The target was the carrier domain of pyochelin synthetase PchF, an enzyme with which Pseudomonas aeruginosa makes the siderophore pyochelin.

Target sequence: APADELENALLALWREVLDNPSLGVEQDFFGAGGDSLLIAQLIARLRERLESARRHPFDRLLRWALSQPTPRGLAERLRSAP

Starting nanobody: QVQLVESGGGLVQAGGSLRLSCAASGRTLNIIPAGWFRQAPGKEREFVAVVKWSDGSTDYAHSVKGRFTISRDNAKNTVYLQMNSLKPEDTAVYYCAVAVRITEDTYELYWGQGTQVTVSS

Folding the sequences together gives this model.
């Protein structure tokens, strides 16, 4: 289960972009059939929906998502970003 | 290795149409996800459209749905963006992008150089 609103928002995007309502917060995006283009789409939508995401450049969010491609992992990165 | 070259941009009046092309070399696009993003001056890159690999379905940013259409021509190894009912807010550099799976766990995302679209009122 998502720990907070940030994890919940990311989980919703995982489920929406991958069209799979059963995905969990530890689901690897690529292991569920995603690809780097779809993760770029996800990042663009994240920035549209969350003010906290908009303070980071698109390319930075994309790099973070590619390196930590789970809802929980990206959420942790966003919480701890300098 | 994939190289992408966009073309078809230009200056157009509001309400007009343009068709962008993205020609690929190095790999065929018929089995690779392809999409379009755009970046307006002073703004971050945003999603426009994608053709998904899994079933060939398409998805669009809300702001362009109903006006823009993404398509592929496998014989020409080219992906297109048909842009109708253009608005000044569509002014941006448009980038073609493709995802290529390198290993089971690794993907690369290739971008074109971009093509300028300017919509005057």
């Amino acid at each position: 289960a998502p720990a907070d609103e940030l994890e919940n928002a990311l989980l919703a995007l995982w489920r929406e972009v991958l069209d799979n309502p059963s995905l969990g917060v530890e689901q690897d995006f690529f292991g569920a059939g995603g690809d780097s283009l779809l993760i770029a789409q996800l990042i663009a939508r994240l920035r549209e929906r969350l003010e906290s995401a908009r303070r980071h450049p698109f390319d930075r969010l994309l790099r973070w998502a590619l390196s930590q491609p789970t809802p929980r992992g990206l959420a942790e990165r966003l919480r701890s970003a300098p | 290795q994939v190289q992408l070259v966009e073309s078809g941009g230009g200056l157009v009046q509001a309400g007009g149409s343009l068709r962008l092309s993205c020609a690929a070399s190095g790999r065929t696009l018929n089995i690779i996800p392809a999409g379009w993003f755009r970046q307006a001056p002073g703004k971050e890159r945003e999603f426009v459209a994608v053709v998904k690999w899994s079933d060939g379905s398409t998805d669009y940013a809300h702001s362009v749905k109903g006006r823009f259409t993404i398509s592929r021509d496998n014989a020409k190894n080219t992906v297109y963006l048909q842009m109708n009912s253009l608005k000044p807010e569509d002014t941006a550099v448009y980038y073609c992008a493709v995802a290529v799976r390198i290993t089971e766990d690794t993907y690369e995302l290739y971008w074109g150089q971009g093509t300028q679209v300017t919509v005057s009122s």

The target site was largely helical, comprising Phe30, Ser36, Leu37, Leu38, Ala40, Gln41, Ala44, Arg45, Arg47, Phe58 and Leu62, with Gly34, Asp35 and Pro57 in loops. Numbering runs sequentially along each chain, without an antibody scheme. All structures and outcomes described here were computed, and none was measured.

The starting binder met target Leu37 with all three CDRs and target Phe58 with framework residues. Each step was compared with the parent sequence, meaning the best design up to that point, and all substitutions were in the binder.

The first step, p.Asp59Gly/p.Ala97Ser/p.Tyr107Leu, scored far below the parent sequence and yielded no reliable pose. In CDR2, Asp59 had formed a hydrogen bond with target Gln41 and a salt bridge with target Arg45, neither available to a glycine side chain. In CDR3, Ala97 had grazed target Leu37, and Tyr107 had rested against target Phe30 and Asp35. The lost charge was a plausible cause, but was not tested alone.

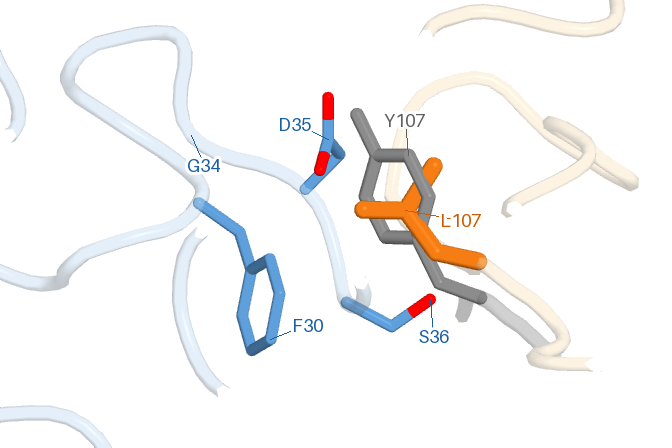
p.Tyr107Leu laid onto the earlier pose, with the old side chain in gray, the new in orange and target Phe30, Gly34, Asp35 and Ser36 in blue. In every panel, a dashed line is a polar contact in that particular model; the discussion ignores those that don't recur across predictions.

With p.Ile32Ser in CDR1, the prediction was essentially unchanged. Neither side chain held a steady contact with the target, although binder Phe37 lost its packing against target Phe58. The parent sequence was kept.

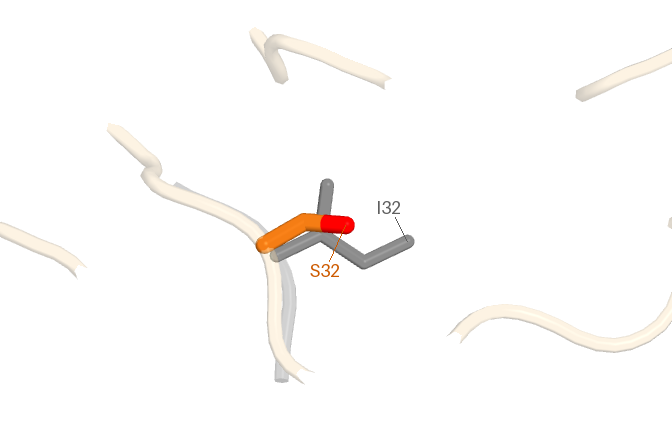
p.Ile32Ser, with no target residue close enough to be drawn.

The pair p.Lys52Val/p.Leu109Met was predicted to bind much more weakly, and could not be placed with confidence. Lys52 in CDR2 had lain against target Leu38, and Leu109 in CDR3 against target Ser36 and Leu37. Valine has less reach than lysine and methionine is more flexible than leucine, so either might have loosened the fit.

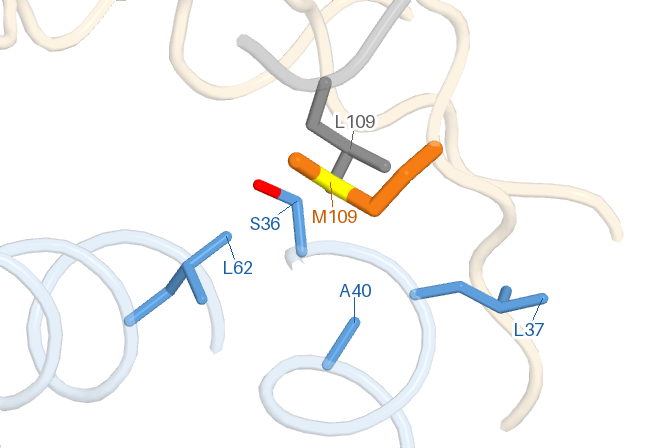
p.Leu109Met beside target Ser36, Leu37, Ala40 and Leu62.

For p.Pro33Gln, the predicted effect was strongly negative. The compact CDR1 proline had fitted against target Asp35 and Leu37, whereas the variant had no dependable pose. Glutamine may have been too long for this space.

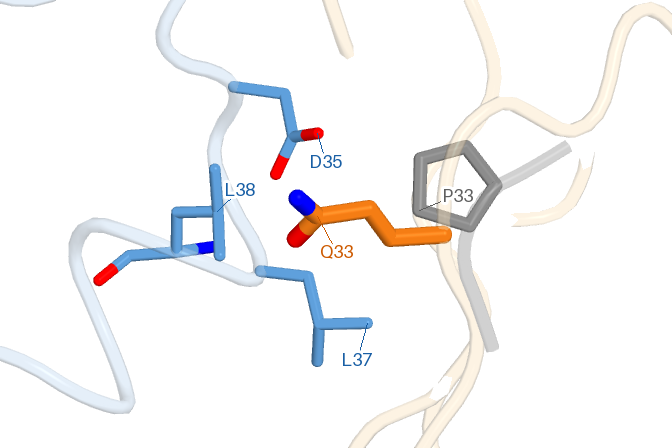
p.Pro33Gln laid onto the earlier pose, near target Asp35, Leu37 and Leu38.

Next, p.Ala34Tyr/p.Ala99Glu/p.Tyr107Ile scored far below the parent sequence, with its placement unresolved. Ala34 in CDR1 had only brushed target Leu37, while Ala99 in CDR3 had sat against target Asp35, Ser36 and Leu37. Glutamate there would put bulk and negative charge beside an aspartate, although the added ring at position 34 or the removed one at 107 could also have mattered.

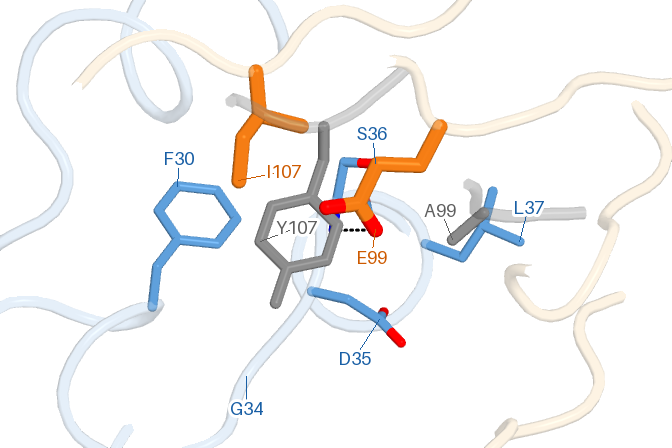
p.Ala99Glu/p.Tyr107Ile with target Phe30, Asp35, Ser36 and Leu37.

Predicted binding was much weaker with p.Gly35Arg. This CDR1 glycine had made marginal contact with target Leu37, and no credible complex emerged with arginine. A long, charged side chain probably found no room beside the leucine.

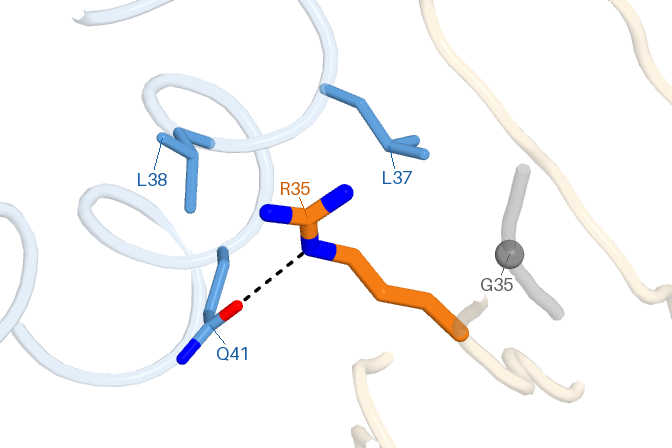
p.Gly35Arg near target Leu37, Leu38 and Gln41.

The CDR3 pair p.Ala99Ser/p.Tyr107Gln was predicted to bind more tightly. Ser99 still packed against target Asp35 and Leu37, and its hydroxyl allowed hydrogen bonds to both the side chain and backbone of target Ser36. Gln107 preserved the tyrosine's contacts with target Phe30 and Asp35 and also bonded to the Ser36 backbone. Both thus appeared to add polar partners without giving up much packing, though their shares could not be separated. This variant became the parent sequence.

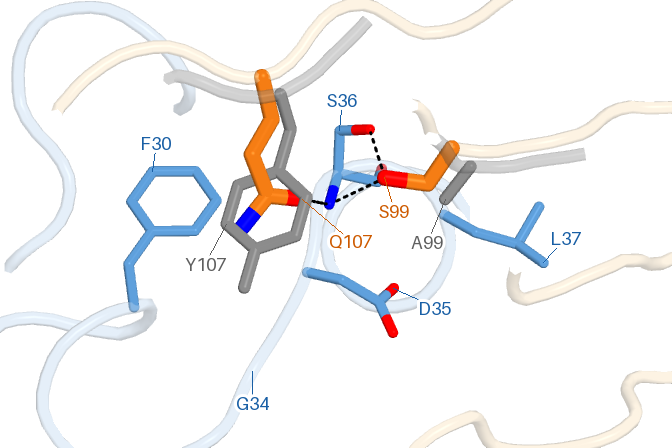
p.Ala99Ser/p.Tyr107Gln with target Phe30, Asp35, Ser36 and Leu37.

On that background, p.Pro33Ser had a positive predicted effect and was carried forward. Serine exchanged the proline's packing against target Asp35 and Leu37 for a hydrogen bond to Asp35. Binder Ile32 now reached target Asp35, Ala97 packed against target Leu37, and Gln107 bonded to the side chain of target Ser36. In return, Lys52 left target Leu38, and Ser99 lost its contacts with target Leu37 and the Ser36 backbone. Set against the glutamine result, this suggested that a donor suited the position provided it was short.

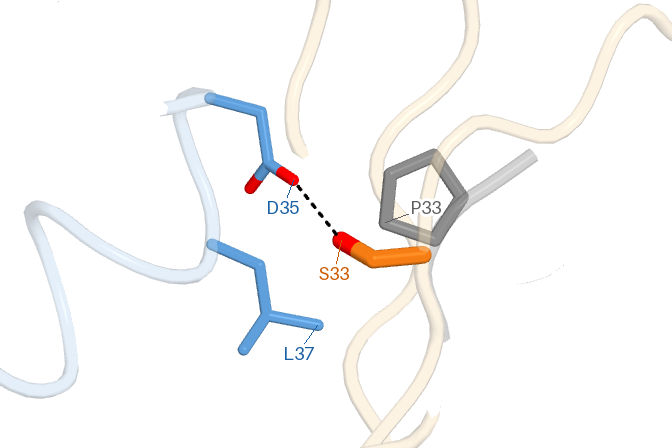
p.Pro33Ser beside target Asp35 and Leu37.

The step p.Gly35Ala/p.Val98Ile/p.Ser99Met scored far below the new parent sequence, and no trustworthy pose was found. Gly35 and the CDR3 residue Val98 had been at the fringe of target Leu37, while Ser99 had bonded to target Ser36. Each substitution added volume and methionine removed the hydroxyl, so crowding and a lost bond were both possible.

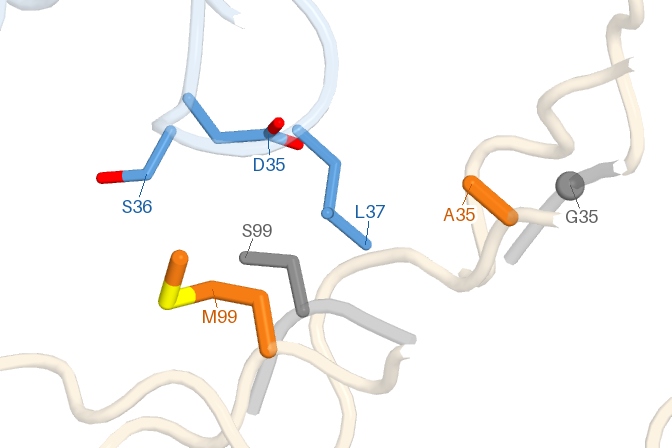
p.Gly35Ala/p.Ser99Met with target Asp35, Ser36 and Leu37.

A strongly negative predicted effect followed p.Ile32Val/p.Gly35Arg/p.Ser99Tyr, again without a settled pose. Valine shortened a side chain that had touched target Asp35, and tyrosine put a ring where serine had met target Asp35 and Ser36. Since Arg35 had been highly unfavorable alone, little could be inferred about the other two.

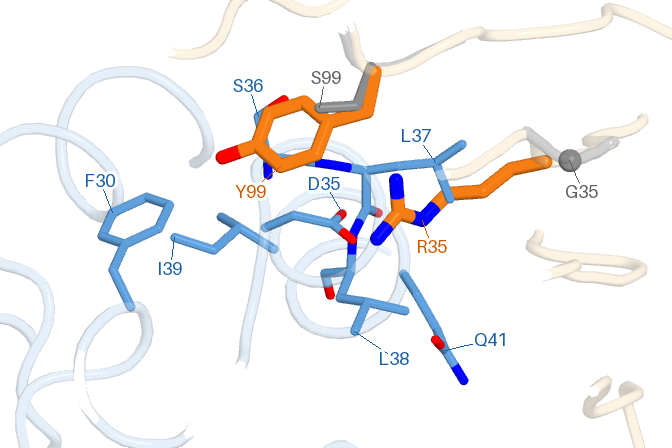
p.Gly35Arg/p.Ser99Tyr laid onto the earlier pose, among target Phe30, Asp35, Ser36, Leu37, Leu38 and Gln41.

The combination p.Ile32Ser/p.Ala34Met/p.Asp105Asn scored above the parent sequence and replaced it. Ser32 kept the packing against target Asp35 and added a hydrogen bond to it. Met34, like alanine, scarcely reached target Leu37, and CDR3 position 105 had no steady contact before or after. The backbone of binder Tyr60 bonded to target Arg45, and Ser99 recovered target Leu37 and the Ser36 backbone, while Gln107 lost its bond to the Ser36 side chain. Ser32 had been neutral earlier, so it may have needed Ser33 beside it, or the gain may have come from its companions.

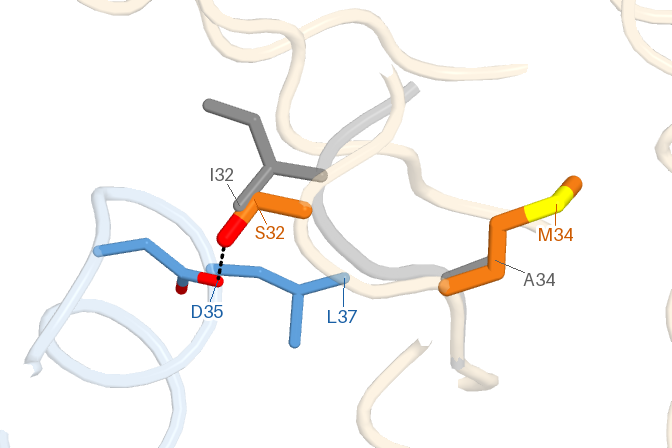
p.Ile32Ser/p.Ala34Met near target Asp35 and Leu37.

In CDR2, p.Val50Leu scored level with the parent sequence and was not retained. Valine had packed against target Leu37 and Leu38; leucine met Leu38 and Gln41 instead. The contacts made by binder Tyr60 and Ala97 were also lost, but either aliphatic residue seemed adequate.

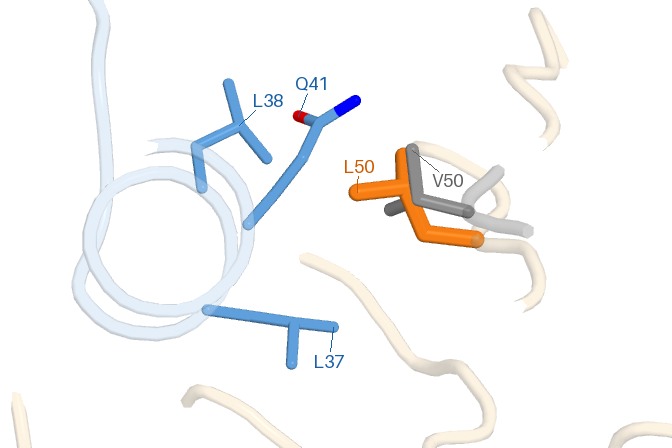
p.Val50Leu with target Leu37, Leu38 and Gln41.

The variant p.Leu109Phe was predicted to bind far more weakly. The ring kept the leucine's contacts with target Ser36 and Leu37 and extended to Ala40 and Leu62. However, binder Phe37 and Glu44 both lost hold of target Phe58, and Trp111 left target Ala40, although Glu44 gained a salt bridge with target Arg47. The larger side chain apparently made its extra contacts at the expense of the framework's.

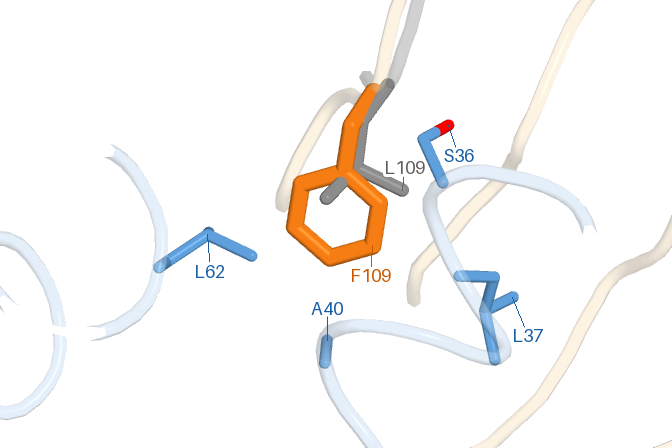
p.Leu109Phe among target Ser36, Leu37, Ala40 and Leu62.

For p.Ser32Tyr/p.Val50Gly/p.Ser99Gln, the predicted effect was heavily negative and the binding geometry uncertain. Larger residues replaced the serines that had bonded to target Asp35 and Ser36, while glycine removed the side chain covering target Leu37 and Leu38. Any of the three could have been responsible.

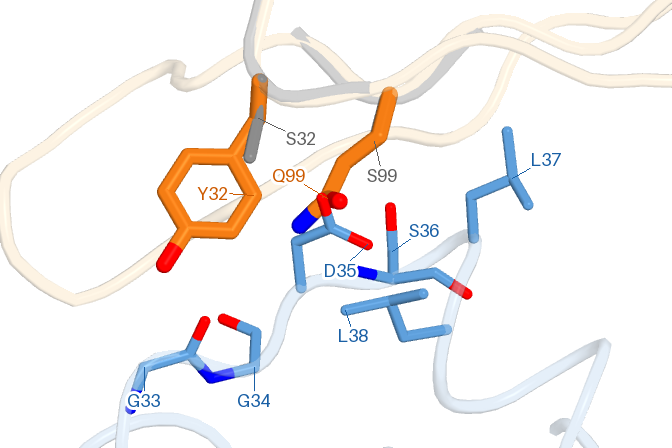
p.Ser32Tyr/p.Ser99Gln laid onto the earlier pose, near target Asp35, Ser36, Leu37 and Leu38.

The step p.Ser32Ile/p.Ser33Pro/p.Ser99Ala, which restored three starting residues, scored far below the parent sequence. Pro33 and Ala99 packed against target Asp35 and Leu37, and Ile32 only skimmed Asp35, but the serines' hydrogen bonds to target Asp35 and Ser36 were gone. Binder Phe37, Tyr60 and Ala97 also lost contacts. A backbone bond from binder Glu108 to target Ser36 evidently did not compensate, which supported the value of the serines as a group.

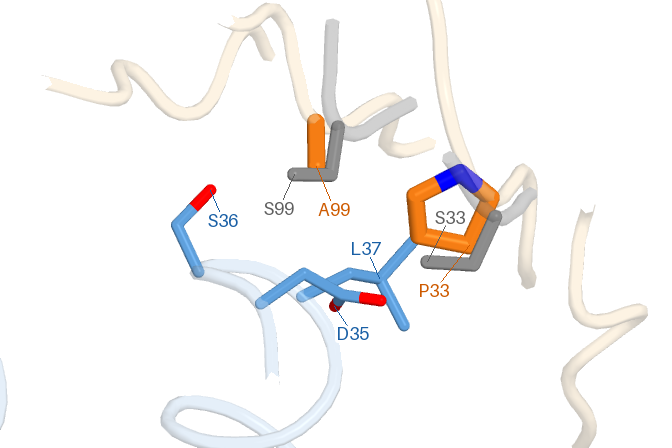
p.Ser33Pro/p.Ser99Ala with target Asp35, Ser36 and Leu37.

Much weaker binding was predicted for p.Asp59Glu/p.Ser99Thr/p.Gln107Ile. Glu59 kept the charge but held neither target Gln41 nor Arg45, suggesting that length mattered too. Thr99 bonded to the side chain of target Ser36 but no longer to its backbone. Ile107 gave up target Phe30, Asp35 and the Ser36 backbone bond, retaining only glancing contacts. With losses at all three positions, none could be singled out.

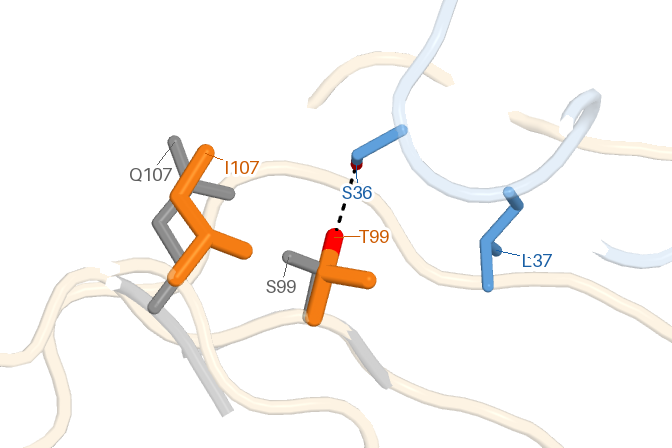
p.Ser99Thr/p.Gln107Ile near target Ser36 and Leu37, with the old binder laid onto the new pose.

There was no appreciable predicted effect from p.Met34Ala/p.Thr103Gly/p.Gln107Phe, and the parent sequence stood. Position 34 remained peripheral, and CDR3 position 103 had no steady contact in either form. Phe107 packed against target Phe30 and Asp35 but could not keep the glutamine's hydrogen bond. New contacts from binder Asn105 to target Phe30, and from the Glu108 backbone to target Ser36, may have offset this.

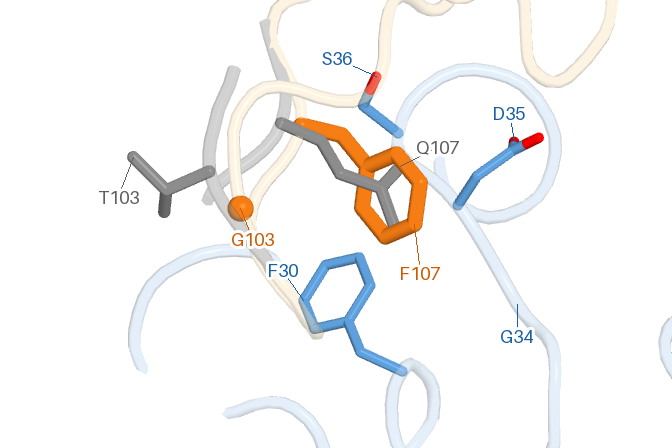
p.Thr103Gly/p.Gln107Phe with target Phe30, Gly34, Asp35 and Ser36.

The pair p.Met34Ala/p.Gln107Arg scored below the parent sequence. Arginine packed against target Phe30 and Asp35, but lost the bond to the Ser36 backbone and formed no salt bridge with the aspartate. As in the previous step, Ala34 stayed peripheral and binder Trp111 left target Ala40. This time no contacts were gained, which may explain the difference.

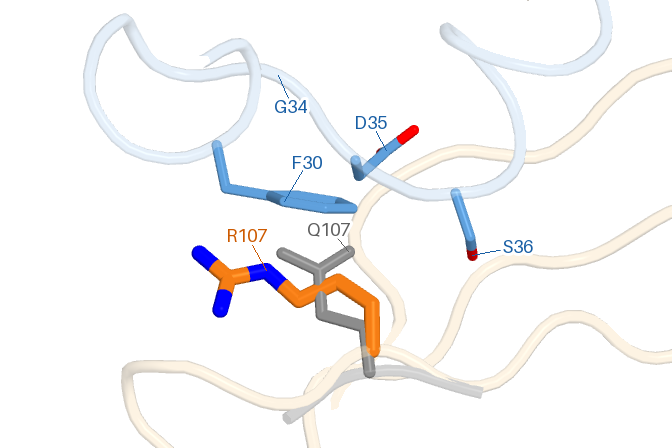
p.Gln107Arg beside target Phe30, Gly34, Asp35 and Ser36.

With p.Ser33Arg/p.Leu109Ser, the predicted effect was sharply negative. Arg33 abandoned target Asp35 for Leu38 and the backbone of Val17. Ser109 hydrogen-bonded to target Asp35 and Ser36 but no longer covered Leu37. Binder Ser32, Phe37 and Val50 also lost packing, so the new bonds seemed a poor exchange for the original fit.

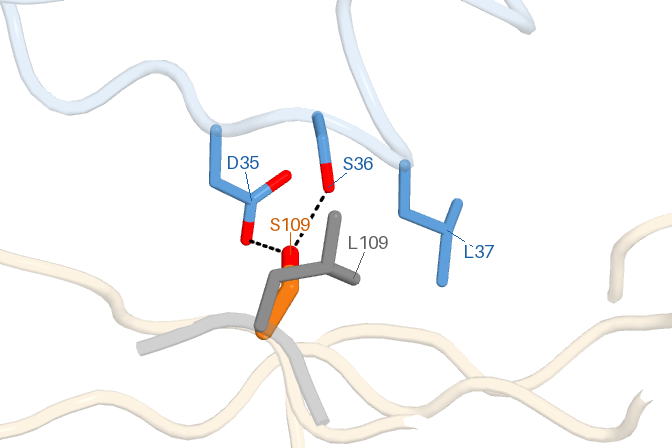
p.Ser33Arg/p.Leu109Ser near target Asp35, Ser36 and Leu37, with the old binder laid onto the new pose.

The best design overall carried p.Ile32Ser/p.Pro33Ser/p.Ala34Met/p.Ala99Ser/p.Asp105Asn/p.Tyr107Gln. It scored far above the starting nanobody, and its interface was modelled with confidence.

Final sequence: QVQLVESGGGLVQAGGSLRLSCAASGRTLNISSMGWFRQAPGKEREFVAVVKWSDGSTDYAHSVKGRFTISRDNAKNTVYLQMNSLKPEDTAVYYCAVSVRITENTQELYWGQGTQVTVSS

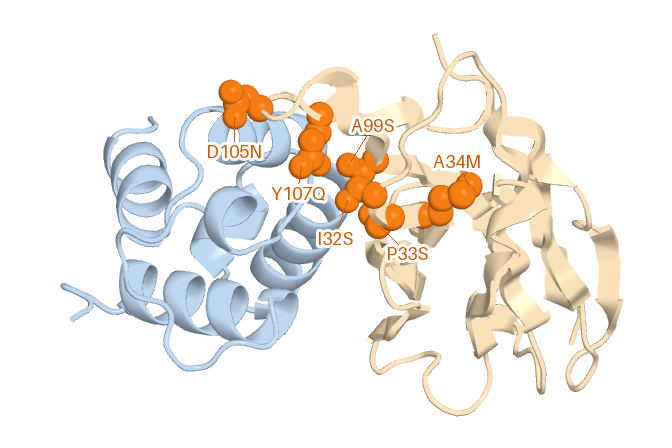
The final complex, with the target in pale blue, the binder in pale orange and side chains that differ from the start as orange spheres.

Taken together, the predictions favored small hydrogen-bond donors around target Asp35 and Ser36, supplied by binder Ser32, Ser33 and Ser99. At position 107 they favored glutamine, which also lay against target Phe30, with phenylalanine tolerated in one combination. Target Leu37 and Leu38 were best served by moderately sized aliphatic residues: leucine at binder position 109, and valine or leucine at 50. Binder Asp59 held target Gln41 and Arg45, while framework Phe37, Glu44, Phe47 and Trp111 covered the surface from target Ala40 and Gln41 to Arg47 and Phe58. The predictions disfavored long side chains at binder position 33, arginine at 35 and phenylalanine at 109. Variants that replaced Asp59 or enlarged Ser99 also fared poorly, although those substitutions were only ever made alongside others.